Designing an antibody against a Streptomyces STAS domain-containing protein

The surface this antibody covers is mostly helical. One stretch presents tyrosines, glutamates and alanines and runs into a loop, while another presents a cluster of arginines. The target is a STAS domain-containing protein from Streptomyces, and the binder is an antibody Fv. Every structure and binding effect described here is computed rather than measured.

Target sequence: MDATKPIVLVIAGHLTPAEVPRFYEELYERLYGELAALPDDFGAAEVICEVGGLVRPNLAAVEVLARLRLDARRRGCRVRLRGAARELRLLLDLVGLGDMAL

Starting design: VH: QVQLQQSGPRLVRPSQTLSLTCAISGDSVSNSRVAWSWIRQSPSRGLEWLGRTYYLSKWYNDYAVSVKSRITVNPDTSRNQFTLQLNSVTPEDTALYYCARTGLFPGSGEGAFDYWGQGTLVTVSS VL: QSALTQPASVSGSPGQSITISCTGTSSDFGEYQPVSWYQQHPDKAPKVLLYENSKRPSGVSSRFSGSKSGNTASLTISGLQAEDQADYHCSSEVNVKRFVFGGGTKLTVL

The predicted pose of the binder on its target:
């Protein structure tokens, strides 16, 4: 739709299930901050998550990405993933989220 | 348990600055899960959101387009309160002013004003 | 063009159900923006009834329910009671930067 100023979020490292709540809160805060910094008249936002830095991707990482997609959509944002490794793509496919990956 | 207590003058002359304060108990103005808003109500315009302040790693402000050139909303962490300043007022700024808390996150009252102050009727008149 | 539209007034008899609509323009609102609803009695601050389209805060009667389809949200009050006579307001977020309110609906219980 409107892709003139995509927001880029870098997601890297290894996530454990115990880390998901704090990690997601910080990630959503970064997204919210990026939206808050946009001009008042911006249109719909596209969010590109650079995920090539995820180490040993697992279902905790998928949970973070799924939450982000849902919550960003409520703000009119579309989320796409860039750099998803084969392991992450397989996990996304298993839970029906393979369409997130570019 | 969250309570918002408003204070400030009720009569302001045209061209002056309207200043109101909202004191918070049962929560912190720096609570990163919520934002702190000012809303006004008049017979001609109904409820009108004016602006907010919130803390997400740093302080942010958002302001309604209609007042953006004249409004400032500031937190005061030491007193656990936030303020409204509206410059260059006219009689059209006469309204009942409310402060309110808004949830920022899904599942935590996202976009809802869940606690309101008692209201302050401000009259702008010569 | 971006306002939320509500009927100015609705009425009902005790025990009946009534529904209040809140409609945004398609250019500024779509199916994704969450809607909240507020009840306001005379000389009182508004009180939240519903958030995120249909969720009730603790302490709000299950007689209040909500839904949203496309750019139209609905508040339904079942088992209407005399104390439900009040003004009702809808609100939604326009992106993360701004909020809008509907014009309000006066509910009269006959």

The prefixes H: and L: mark the binder's heavy and light chains, each numbered sequentially, and residues without a prefix belong to the target. Each candidate is made from the current lead, initially the starting design, and compared with it.

H:Pro106, in CDR-H3, rests against Tyr28 and Asp71. What does H:P106N do? It is predicted to be damaging and is dropped. No reliable bound structure emerges, so contacts cannot explain the result, though proline's rigid ring may help shape the loop.

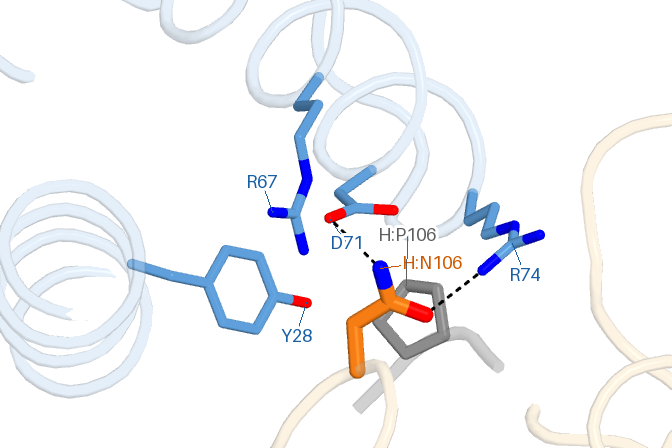
H:P106N near target Tyr28, Arg67, Asp71 and Arg74, with the old side chain gray, the new one orange and target residues blue. In every panel, a dashed line is a polar contact in that particular model; a bond that most other predictions lack is treated as absent in the text.

H:Leu104 touches Tyr32 and hydrogen-bonds through its backbone to Arg75, and H:Glu110 forms a salt bridge with Arg75. L:Asn95 grazes Asp40 and Phe42, while L:Val96 meets Tyr32, Leu35 and Arg75. What if we combine H:L104Y, H:E110I, L:N95R and L:V96L? The set is expected to hurt, and the current lead stays. This candidate cannot be placed with confidence either, so the loss of the glutamate's charge is only one possible cause.

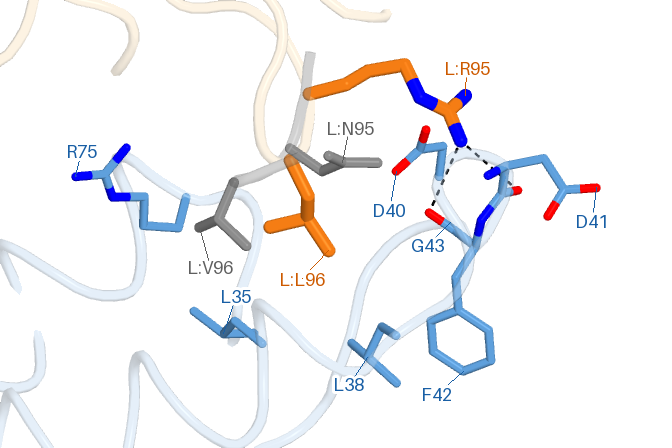
L:V96L and L:N95R near target Leu35, Asp40, Phe42 and Arg75.

L:Tyr32 leans on Arg73 and hydrogen-bonds to it. How does L:Y32D fare alongside L:V96F, which enlarges the valine beside Tyr32, Leu35 and Arg75? The pair is predicted to be advantageous and is carried forward. L:Asp32 forms a salt bridge with Arg73 and touches Arg74, while L:Phe96 keeps the valine's partners and adds Phe42. Better charge matching and fuller hydrophobic packing plausibly outweigh losses such as the salt bridge from L:Glu52 to Arg74, but neither mutation can be credited alone.

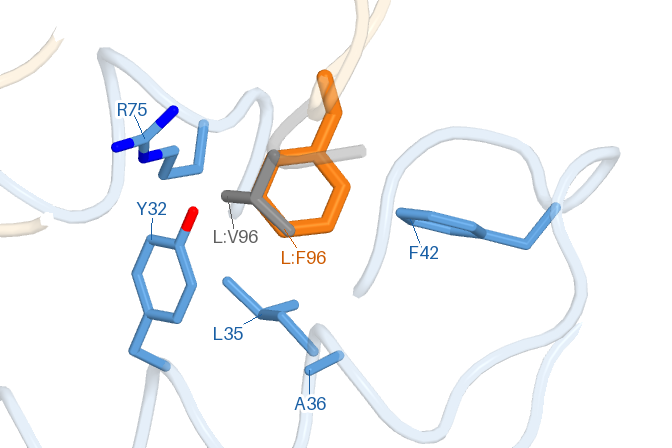
L:V96F among target Tyr32, Leu35, Ala36, Phe42 and Arg75.

H:Tyr60 lies on Ala36 and Ala37, whereas L:Gly30, L:Asn95 and L:Arg98 now make no consistent contact. What follows from H:Y60F, L:G30R, L:N95G and L:R98H? Together they are expected to help, and all four enter the current lead. H:Phe60 covers the same alanines, L:Arg30 brushes Arg73, L:Gly95 brushes Arg75, and L:His98 finds no regular partner. Such small shifts do not clearly explain the gain.

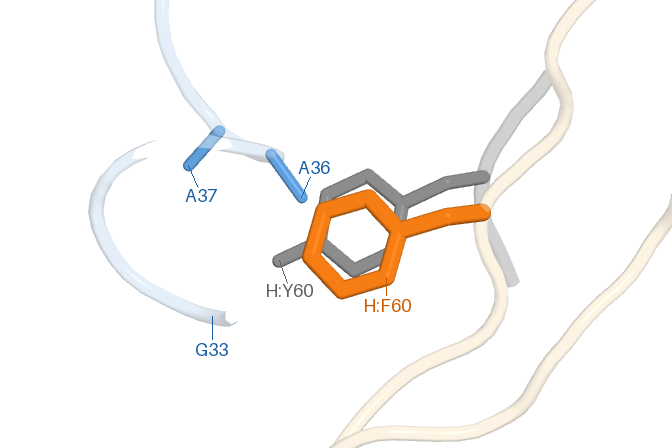
H:Y60F beside target Gly33, Ala36 and Ala37.

H:Leu56 contacts Tyr32, H:Phe60 covers the two alanines, H:Phe105 lies across Tyr28, Glu29 and Tyr32, and L:Gln33 just reaches Arg74. What should we expect of H:L56I, H:F60N, H:F105L and L:Q33D? This candidate is predicted to be severely damaging and is discarded. It yields no trustworthy pose. Removing two aromatic rings may cost packing, but that is conjecture.

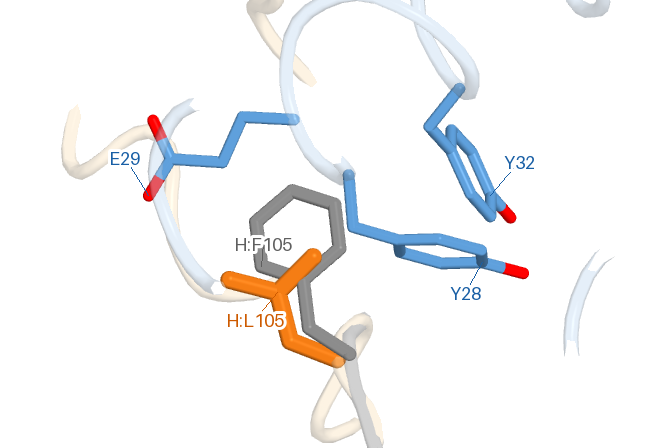
H:F105L laid onto the earlier design's pose, with target Tyr28, Glu29 and Tyr32.

Suppose we change only the ring lying across Tyr28, Glu29 and Tyr32. What does H:F105R do? It is predicted to be advantageous, and we keep it. The arginine forms salt bridges with Glu25 and Glu29 and still lies against Glu29, although H:Arg33 loses its own bridge to that residue. This acidic part of the helix seems to suit a long, positive side chain better than a hydrophobic one.

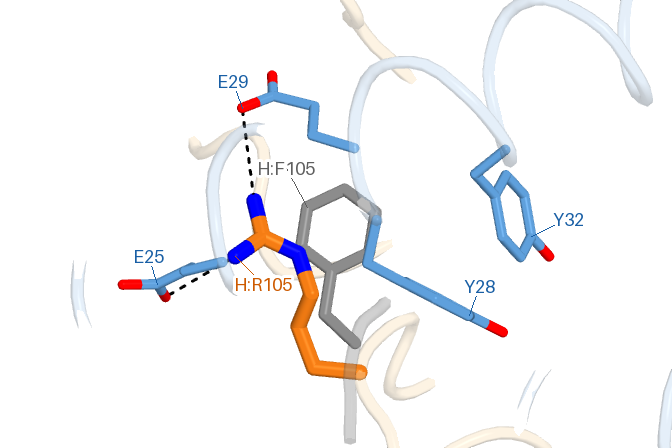
H:F105R with target Glu25, Tyr28, Glu29 and Tyr32.

L:Glu93, in CDR-L3, makes a salt bridge with Arg75. What happens with L:E93Q, similar in shape but neutral? The mutation is expected to hurt and is not kept. Glutamine still hydrogen-bonds to Arg75, but the ion pair is gone, and H:Arg52 and H:Tyr54 lose contact with Tyr32. A neutral hydrogen bond is apparently a poor substitute for charge here.

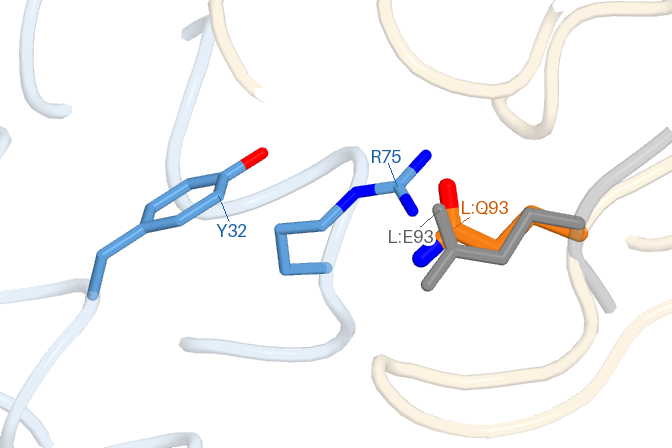
L:E93Q with target Tyr32 and Arg75.

H:Phe60, in CDR-H2, sits on Ala36 and Ala37. What if H:F60Y restores its hydroxyl? The reversal is predicted to be damaging, so phenylalanine stays. Tyrosine holds Ala36 but loses Ala37, and new hydrogen bonds from L:Lys97 to the target backbone do not compensate. Alanine side chains offer a hydroxyl no partner, which may explain the preference.

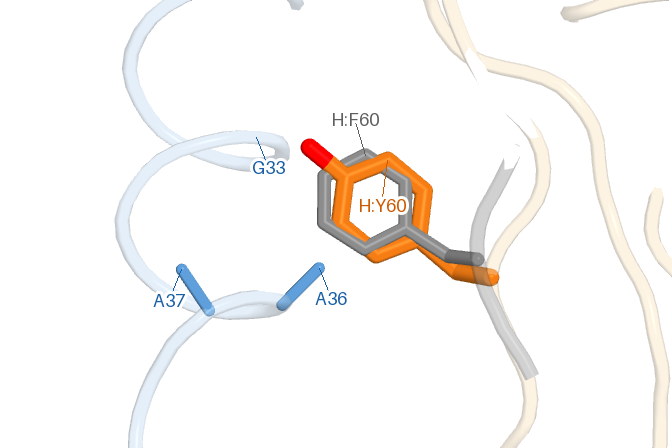
H:F60Y beside target Gly33, Ala36 and Ala37.

H:Glu110 now hydrogen-bonds to Tyr28 and pairs with both Arg74 and Arg75, while L:Asp32 pairs with Arg73. How do H:E110W and L:D32Q fare? They are expected to hurt badly and are rejected. Tryptophan lies against Arg74 and Arg75, and glutamine against Arg73 and Arg74, but the salt bridges from both positions vanish, as does the bond to Tyr28. Touching these arginines is probably worth less than balancing their charge.

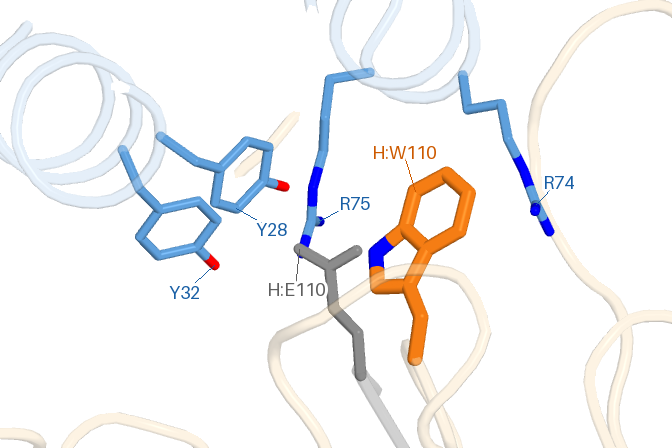
H:E110W with target Tyr28, Tyr32, Arg74 and Arg75.

H:Leu104 touches Tyr32, and L:Arg30 now hydrogen-bonds to the backbone of Arg73. What about the conservative pair H:L104V and L:R30K? It is predicted to be damaging, leaving the current lead unchanged. Valine still reaches Tyr32, but lysine makes no lasting contact. The lost backbone bond is a plausible cause, though the shorter valine may contribute.

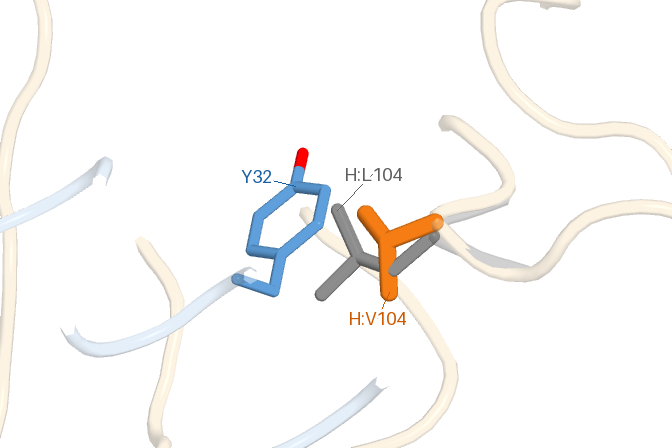
H:L104V beside target Tyr32.

Take that same leucine on Tyr32, together with the aspartate paired with Arg73. What comes of H:L104F and L:D32G? This candidate is expected to hurt greatly and is set aside. Phenylalanine keeps the Tyr32 contact, and glycine's backbone hydrogen-bonds to Arg74. However, the salt bridge to Arg73 disappears, along with the bond from L:Arg30. Losing these links likely matters, although the larger ring cannot be cleared of blame.

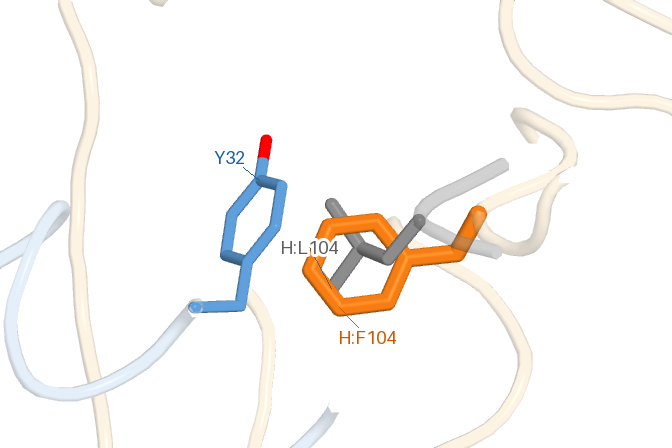
H:L104F beside target Tyr32.

Return to L:Glu93 and its salt bridge with Arg75. What does an aromatic residue, L:E93Y, do there? It is predicted to be strongly damaging, and glutamate remains. Tyrosine lies against Arg74 and Arg75 and hydrogen-bonds to the backbone of Arg74. Since glutamine and tyrosine both keep contact yet both fall short, negative charge appears to be what this position needs.

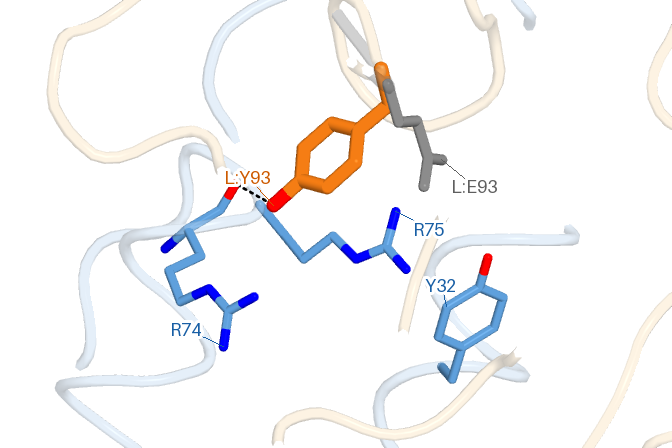
L:E93Y with target Tyr32, Arg74 and Arg75.

H:Tyr54 covers Tyr32 and Ala36, and H:Glu110 engages Tyr28, Arg74 and Arg75. L:Pro34 touches Arg74, and L:Phe96 nestles among Tyr32, Leu35, Ala36 and Arg75. What is the effect of H:Y54W, H:E110I, L:P34Y and L:F96I? The combination is expected to hurt severely, and none of it is kept. H:Trp54 retains its partners and L:Tyr34 adds a hydrogen bond to Arg74, but H:Ile110 merely touches Arg75, and L:Ile96 reaches only Tyr32 and Leu35. Lost charge and thinner packing are both reasonable suspects.

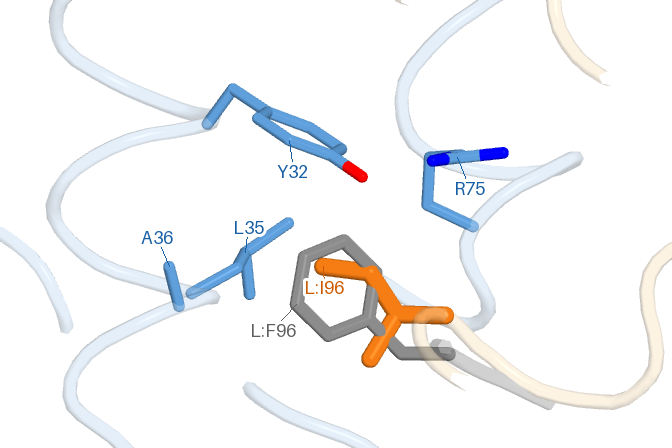
L:F96I among target Tyr32, Leu35, Ala36 and Arg75.

What if only the CDR-L1 proline resting on Arg74 changes, through L:P34D? The mutation is predicted to be advantageous and joins the current lead. Aspartate forms a salt bridge with Arg74, and the neighboring L:Asp32 and L:Gln33 also gain contacts with that residue. The likely benefit is an opposite charge where there was only nonpolar contact.

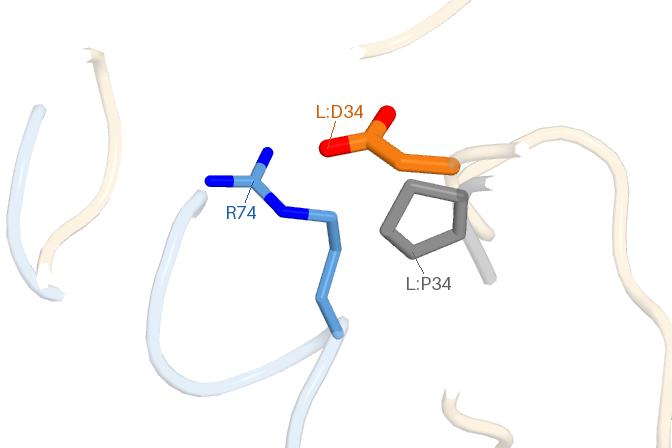
L:P34D beside target Arg74.

H:Arg105 pairs with Glu25 and Glu29, and L:Asp34 with Arg74. The backbone of L:Gly95 hydrogen-bonds to Arg75, and L:Phe96 contacts Tyr32, Leu35, Ala36 and Phe42. Where do H:R105F, L:D34V, L:G95N and L:F96V take us? They are predicted to be highly damaging and are not adopted. H:Phe105 lies across Tyr28, Glu29 and Tyr32, L:Val34 touches Arg74, L:Asn95 touches Phe42, and L:Val96 meets Tyr32, Leu35 and Arg75. Trading salt bridges for nonpolar contact probably contributes, in line with the single mutations at H:105 and L:34.

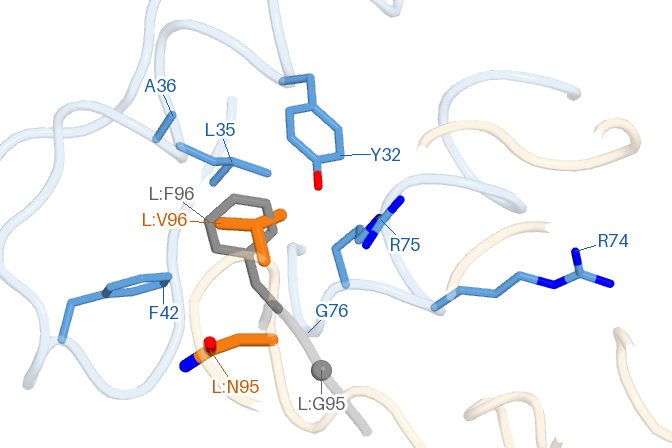
L:F96V and L:G95N with target Tyr32, Leu35, Ala36, Phe42 and Arg75.

The best design overall therefore carries H:Y60F, H:F105R, L:G30R, L:Y32D, L:P34D, L:N95G, L:V96F and L:R98H. It is predicted to be far better than the start, and its interface is modelled with confidence.

Final design: VH: QVQLQQSGPRLVRPSQTLSLTCAISGDSVSNSRVAWSWIRQSPSRGLEWLGRTYYLSKWFNDYAVSVKSRITVNPDTSRNQFTLQLNSVTPEDTALYYCARTGLRPGSGEGAFDYWGQGTLVTVSS VL: QSALTQPASVSGSPGQSITISCTGTSSDFREDQDVSWYQQHPDKAPKVLLYENSKRPSGVSSRFSGSKSGNTASLTISGLQAEDQADYHCSSEVGFKHFVFGGGTKLTVL

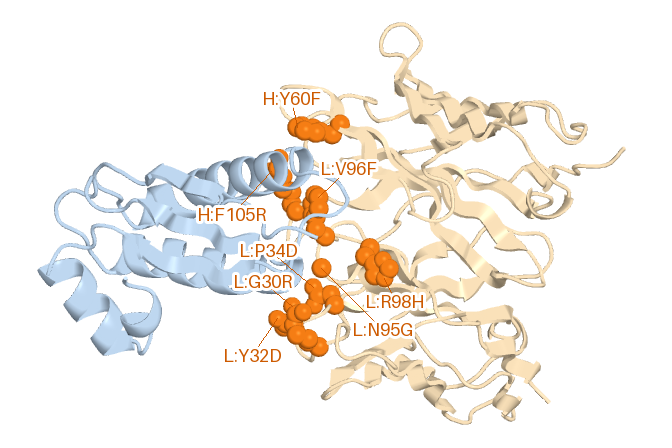
The whole final complex, with the target pale blue, the binder pale orange and side chains that differ from the start as orange spheres.

So what does this target want from a binder? Above all, the predictions favor matched charges. Acidic side chains at L:32, L:34, L:93 and H:110 face Arg73, Arg74 and Arg75, while arginine at H:105 faces Glu25 and Glu29. Single mutations support this at L:34, L:93 and H:105, whereas the evidence for L:32 and H:110 comes from combinations.

The predictions also favor hydrophobic cover along the helix. Phenylalanine is preferred to tyrosine at H:60, over Ala36 and Ala37, and proline to asparagine at H:106, beside Tyr28. H:Tyr54, H:Leu56, H:Leu104 and L:Phe96 surround Tyr32, with L:Phe96 extending to Leu35 and Phe42, although none of these is tested alone. The main thing to avoid is replacing the acids facing the arginine cluster with neutral residues, even bulky ones that keep contact with the target.